Engineer: The target is a sigma factor-like helix-turn-helix DNA-binding protein from Tsukamurella, possibly just one domain of it, and the binder is an 86-residue minibinder.

Target sequence: MLCPDPSEPSHARAAVDRLPRELRTVLLLRIVAGLSVTRCAEVLRLTEEEVRWHQHRALDRLRANFSDR

Starting binder: MSRKELRKKFEKAFKEAFKEIEKKLKDPKDRETLKEMEDTFWFAFLYTGYDRVKGVEQFLSYAKKNNPKLYNLIKKEFDKLLKELQ

Modelled complex:
Amino acid sequence: MLCPDPSEPSHARAAVDRLPRELRTVLLLRIVAGLSVTRCAEVLRLTEEEVRWHQHRALDRLRANFSDR
Amino acid sequence: MSRKELRKKFEKAFKEAFKEIEKKLKDPKDRETLKEMEDTFWFAFLYTGYDRVKGVEQFLSYAKKNNPKLYNLIKKEFDKLLKELQ
Repeated sequence: MLCPDPSEPSHARAAVDRLPRELRTVLLLRIVAGLSVTRCAEVLRLTEEEVRWHQHRALDRLRANFSDR
Repeated sequence: MSRKELRKKFEKAFKEAFKEIEKKLKDPKDRETLKEMEDTFWFAFLYTGYDRVKGVEQFLSYAKKNNPKLYNLIKKEFDKLLKELQ
């Protein structure tokens, strides 16, 4: 195989682990833990806009691991 | 059908479902929001280890809280898809 299959669970975990901590934390709190933008902002001492931007950036970085376009 | 083939069949079906949903949206803001929702779906799918039940439930919970309008459309298409696959 020239390239690992990005659909394998070990590759998905590695991709998430490679995110900058700030982006990974927002992603996990918002999507996995289900916190609102407001609550996530309070916990992380960020503005709501910063939370939304971090979430966007996190998902954008992971997109290559979902599928190619 | 192997587990890998079944997983890829579901991945293809969900990708097509998002394409069908996009066709029903005229507002560019809704289309952009749908793109982020799709990214969120794939993250949930990956994070649960490609467990289509847990991943879909996690994603739909997120979608319902964050965009109820798009959630209704997404849920309708996902329900049709899941019935057809099983």

What is the site like?

Analyst: It is a mostly helical, hydrophobic surface with a polar rim. The binder's second helix lies against target residues including L27, I31, V32, L62 and F66, while its first and third helices reach the edges. All structures and binding effects here are computed, not measured.

Engineer: What does the binder edit T40→V do?

Analyst: T40 rests against target I31. The variant scores above the start and becomes the best design so far. Valine keeps that contact, and trading a hydroxyl for a methyl probably suits the nonpolar neighbor.

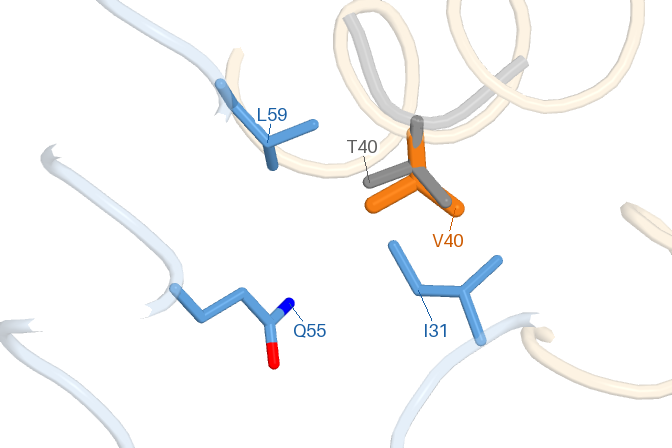
T40→V near target I31, Q55 and L59, with the old side chain gray, the new one orange and target residues blue. Here and below, any dashes link polar atoms that lie close in one sampled model; the text goes by what most predictions agree on, which may be fewer bonds.

Engineer: With V40 in place, what about Y62→I?

Analyst: Y62 touches target I31 and hydrogen-bonds to Q55. The predicted effect is strongly negative, and no reliable binding arrangement emerges. Isoleucine has neither the ring's reach nor its hydroxyl, and either could matter.

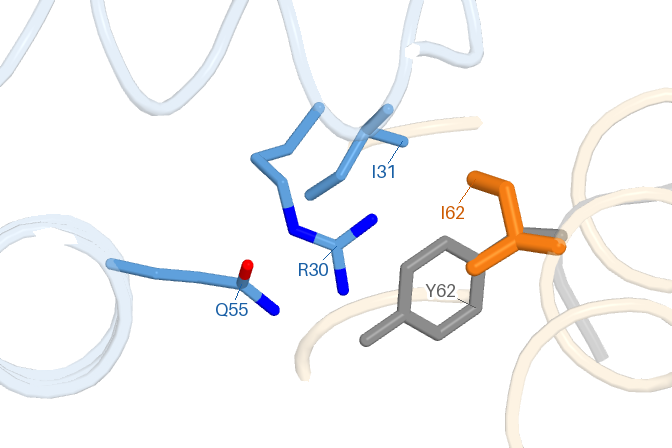
Y62→I overlaid on the earlier pose, near target R30, I31 and Q55.

Engineer: And K12→Y + L46→Y + Y47→R + Q58→I?

Analyst: K12 has no consistent contact. L46 meets target A12 and F66, Q58 meets V32, and Y47 lies against R13, L28 and V32, with a backbone hydrogen bond to R13. This variant is expected to be a weaker binder than the best design so far. Y46 retains only A12, R47 only L28, and I58 switches to I31. Lost packing may be responsible, but no edit is isolated.

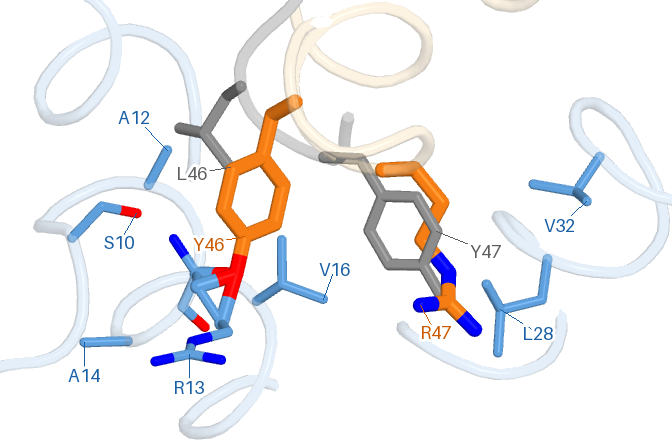
L46→Y + Y47→R near target A12, R13, L28 and V32.

Engineer: How does K65→I fare?

Analyst: K65 only grazes target G34. Predicted affinity is about unchanged, so lysine stays. Isoleucine also just brushes G34, apparently finding little to bury itself against.

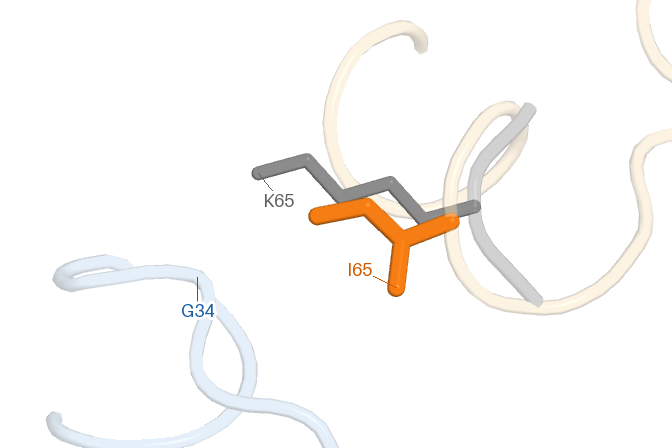
K65→I beside target G34.

Engineer: What about K15→D + E36→T + D39→M + V40→F?

Analyst: K15 has no regular partner, and E36 skims target Q55 and L59. D39 touches L59 and forms a salt bridge with R63, while V40 meets I31. The variant scores far below the best design so far, and its placement is uncertain. Losing the bridge or crowding I31 could each contribute.

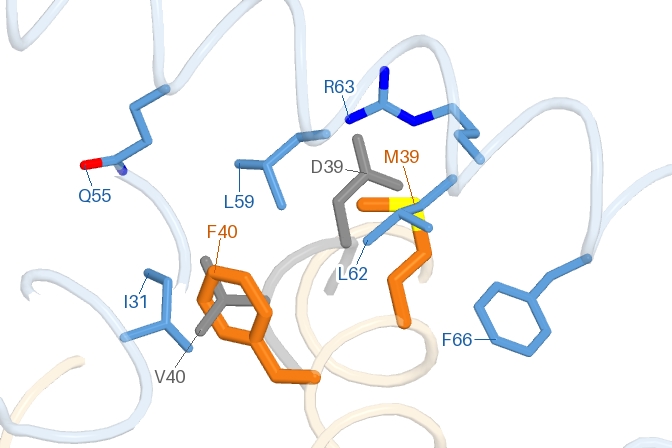
D39→M + V40→F near target I31, L59, R63 and F66.

Engineer: Take K4→E + R7→Q + E11→D + K15→R.

Analyst: K4 and K15 make no lasting contact in the best design so far, R7 brushes target S7, and E11 pairs with R69. Together the edits are expected to reduce affinity. D11 only grazes R69, R15 skims F66 and S67, and binder F43 loses target V16. The missing salt bridge is just one possible cause.

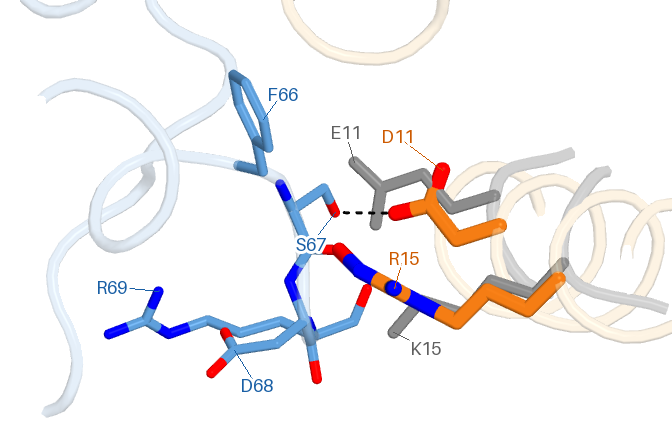
K15→R + E11→D near target F66, S67 and R69.

Engineer: And R7→Y alone?

Analyst: R7 has only that light touch on target S7. The predicted effect is negative. Tyrosine gains a hydrogen bond to the backbone of target F66, so the contacts don't explain the decline.

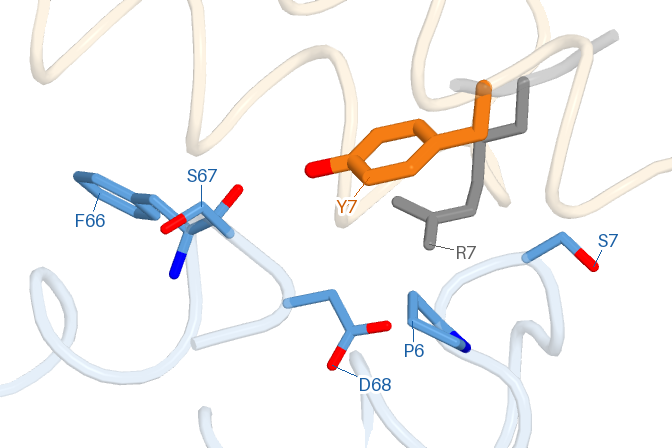
R7→Y near target S7, F66 and S67.

Engineer: What happens with E36→Y?

Analyst: E36 skims target Q55 and L59. The variant scores about level with the best design so far and isn't kept. Tyrosine hydrogen-bonds to Q55 and lies against H56 and L59, but extra contacts at this edge seem to add little.

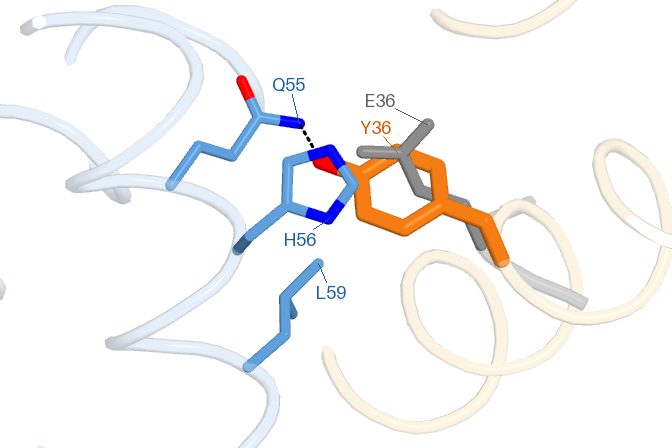
E36→Y near target Q55, H56 and L59.

Engineer: How about E11→Q?

Analyst: E11 forms the salt bridge with target R69. The predicted effect is roughly neutral, and glutamate stays. Glutamine gives up the bridge and just brushes target F66, suggesting that the charge pair is dispensable.

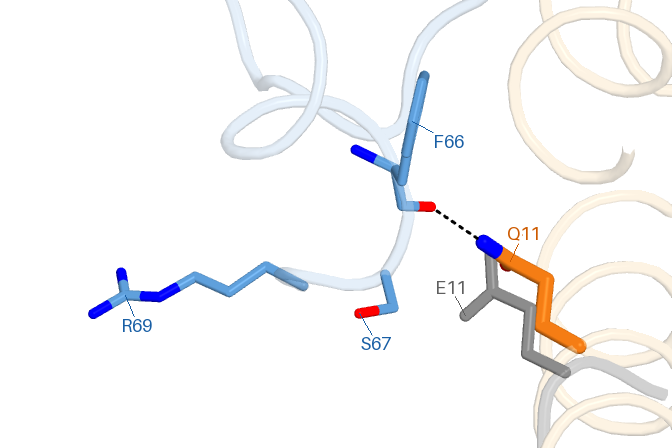
E11→Q near target F66, S67 and R69.

Engineer: And E11→L + K15→E + Y50→T + N66→Q?

Analyst: E11 pairs with target R69, K15 has no regular partner, Y50 covers S7 and A12, and N66 hydrogen-bonds to R30. A weaker binder is expected. Q66 preserves the bond, but L11 and T50 hold no steady contact, and binder W42 loses target F66. Reduced aromatic packing may contribute.

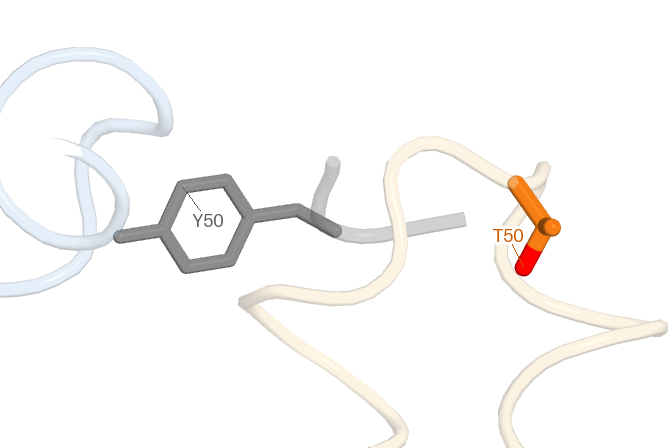
Y50→T, with the old binder overlaid on the new pose and no target residue close enough to draw.

Engineer: What does R7→D do?

Analyst: It replaces the arginine grazing target S7, and is expected to reduce affinity. Aspartate finds no stable partner, and binder Q58 loses target V32. An acid may be unwelcome near the target's acidic N-terminal stretch, though that wouldn't explain the tyrosine result.

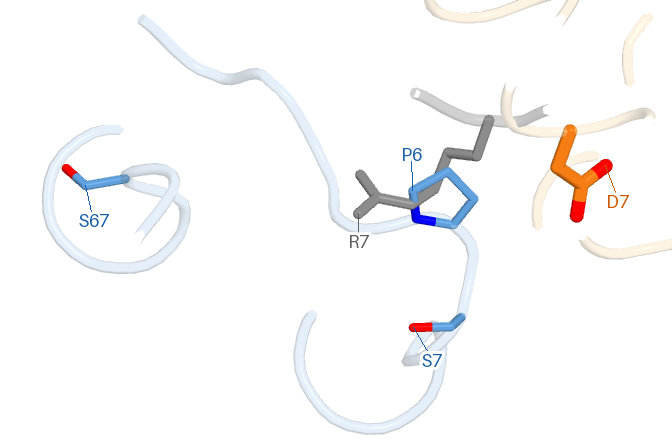
R7→D near target P6, S7 and S67.

Engineer: Consider R7→L + E11→L + Y47→K + Y50→F.

Analyst: R7 brushes target S7, E11 pairs with R69, Y47 meets R13, L28 and V32, and Y50 covers S7 and A12. The variant is expected to be a much weaker binder, with no dependable pose. Lysine at 47 plausibly suits the hydrophobic patch poorly, but the other edits could share the blame.

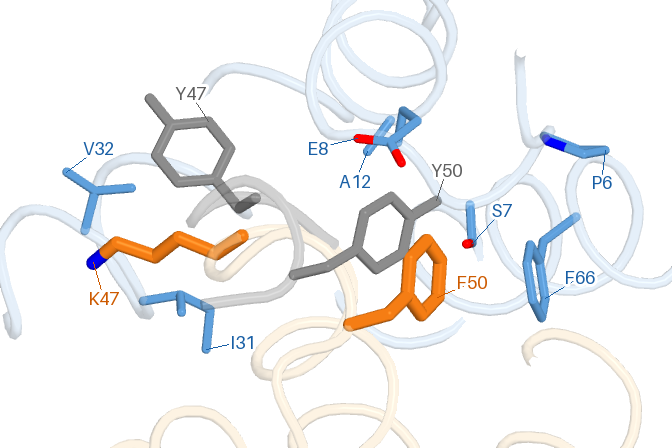
Y47→K + Y50→F near target S7, A12, V32 and F66.

Engineer: And W42→I + Y47→Q + Y50→T + K65→T?

Analyst: W42 leans on target F66, the tyrosines have the contacts just described, and K65 grazes G34. The predicted effect is large and negative. I42 only skims F66 and R69, Q47 only skims L28 and V32, and neither threonine holds a contact. Removing these rings together probably strips away too much packing.

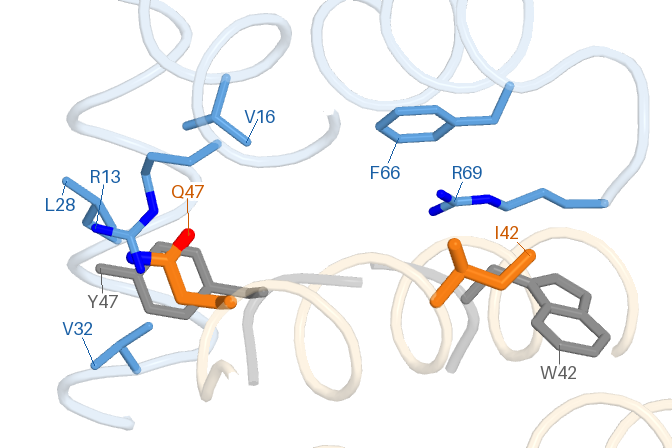
Y47→Q + W42→I near target L28, V32, F66 and R69.

Engineer: What about E36→L?

Analyst: E36 lightly touches target Q55 and L59. This scores below the best design so far. Leucine merely brushes target H56. Since tyrosine was tolerated, this edge may prefer a side chain with a polar tip.

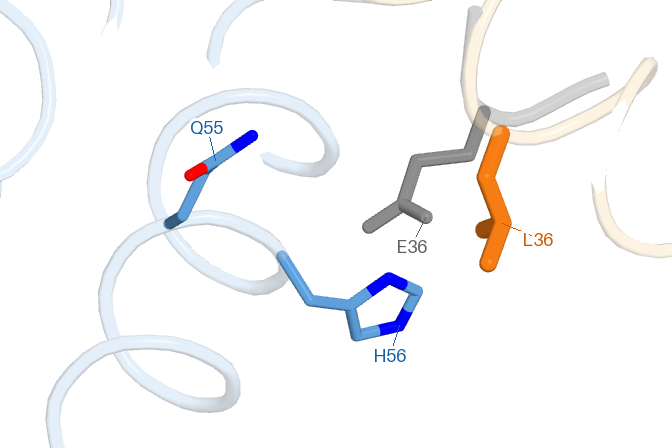
E36→L near target Q55 and H56.

Engineer: And E11→D by itself?

Analyst: E11 is the partner of target R69. Shortening it is expected to reduce affinity. The salt bridge survives, while binder Q58 loses target V32. Given glutamine's neutral result, length or helix stability may matter more than charge, as aspartate is a poorer helix former.

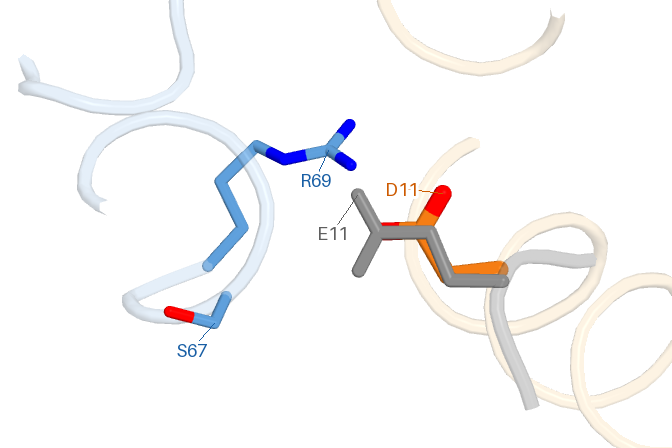
E11→D near target S67 and R69.

Engineer: How does K8→H do?

Analyst: K8 has no consistent target contact. Expected affinity stays about the same, and the edit isn't kept. Histidine finds no partner either. Binder Q58 loses target V32 here too, so that loss alone is unlikely to explain the earlier declines.

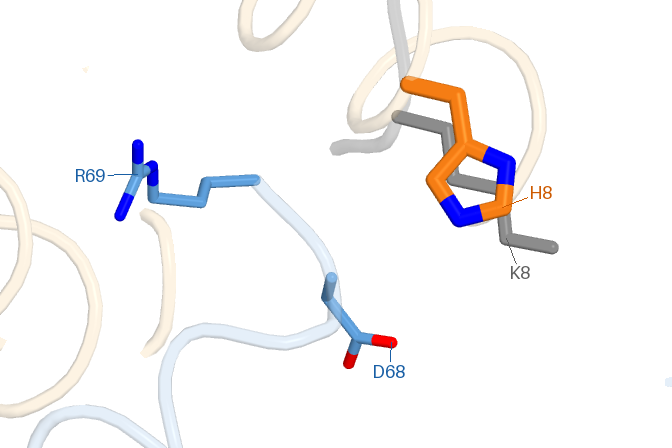
K8→H near target D68 and R69.

Engineer: What about R7→I + W42→M + L46→G + Q58→I?

Analyst: R7 grazes target S7, W42 meets F66, L46 touches A12 and F66, and Q58 touches V32. The combination is expected to enhance affinity, and all its edits enter the best design so far. I7 reaches target L2, M42 keeps F66, G46 makes a backbone hydrogen bond with S10, and I58 settles on I31. Less bulk at 42 and 46 may allow a closer fit. No single edit can take the credit, and Q58→I also appeared in a lower-scoring variant.

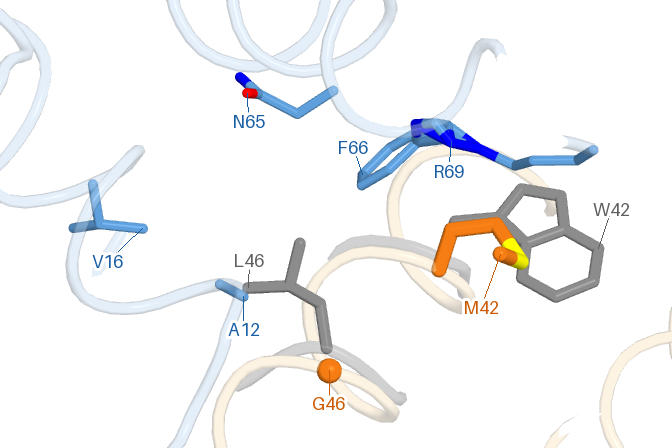
L46→G + W42→M near target A12, V16, F66 and R69.

Engineer: On that background, what does F43→Y do?

Analyst: F43 sits among target V16, L27, I31, V32 and L62. The predicted effect is positive, making this the best design so far. Tyrosine keeps those contacts except V16, and the pose shifts. Binder Y47 leaves target R13 and L28, gaining A12 and a hydrogen bond to the N65 backbone, while binder D39 gains target F66. The new hydroxyl has no evident partner, so the benefit may come from this repositioning.

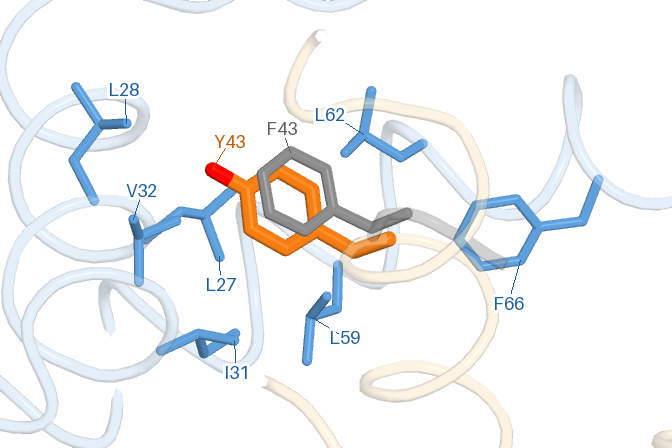
F43→Y near target L27, I31, V32 and L62.

Engineer: And R3→M + D39→A + I58→T + N66→Y?

Analyst: R3 forms a salt bridge with target D5. D39 forms one with R63 and touches L59 and F66, I58 meets I31, and N66 hydrogen-bonds to R30. The variant scores far below the best design so far and cannot be placed reliably. Disrupting polar partners and packing together probably explains it, though their shares are unknown.

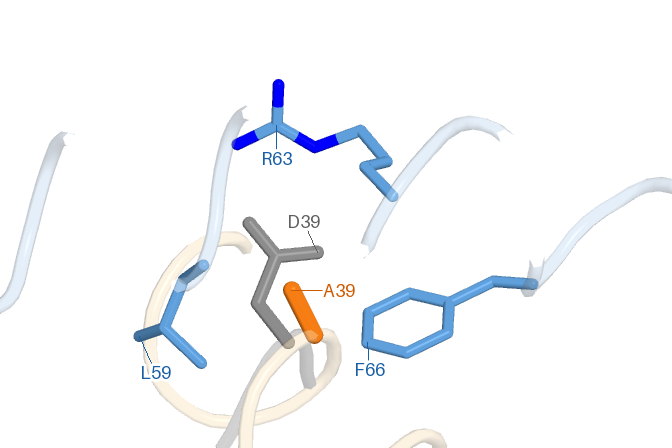
D39→A overlaid on the earlier pose, near target L59, R63 and F66.

Engineer: Which design is best overall?

Analyst: The one carrying R7→I + T40→V + W42→M + F43→Y + L46→G + Q58→I. It scores far above the start, and its interface is predicted with confidence.

Final binder: MSRKELIKKFEKAFKEAFKEIEKKLKDPKDRETLKEMEDVFMYAFGYTGYDRVKGVEIFLSYAKKNNPKLYNLIKKEFDKLLKELQ

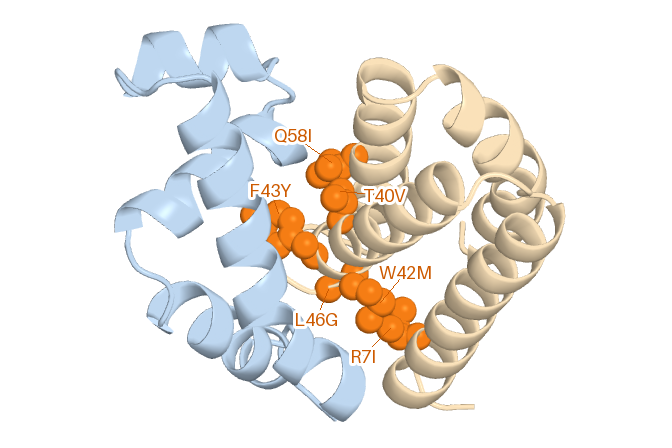
The final complex, with the target pale blue, the binder pale orange and side chains that differ from the start as orange spheres.

Engineer: So what does this target want from a binder?

Analyst: The predictions favor hydrophobic cover for target I31, supplied by binder V40, Y43, I58 and Y62, with single edits supporting valine at 40 and tyrosine at 43 and 62. Y43 also meets target L27, V32 and L62, and Y62 bonds to Q55. Binder M42 and Y47 cover target F66, with Y47 extending to A12, A15 and V16. Glycine at 46 fits this arrangement, though its own contribution is unknown.

At the rim, the predictions favor keeping binder D39 opposite target R63 and a hydrogen-bonding side chain at 66 opposite target R30, although neither was edited alone. Binder R3 and R52 pair with target D5 and E8. Position 11 accepts glutamate or glutamine, and 36 accepts glutamate or tyrosine.

The predictions argue against isoleucine at 62, aspartate at 7 or 11, tyrosine at 7 and leucine at 36. Every variant replacing Y47 or D39 also scores lower, always alongside other edits. Added rim contacts alone are no assurance of better predicted affinity.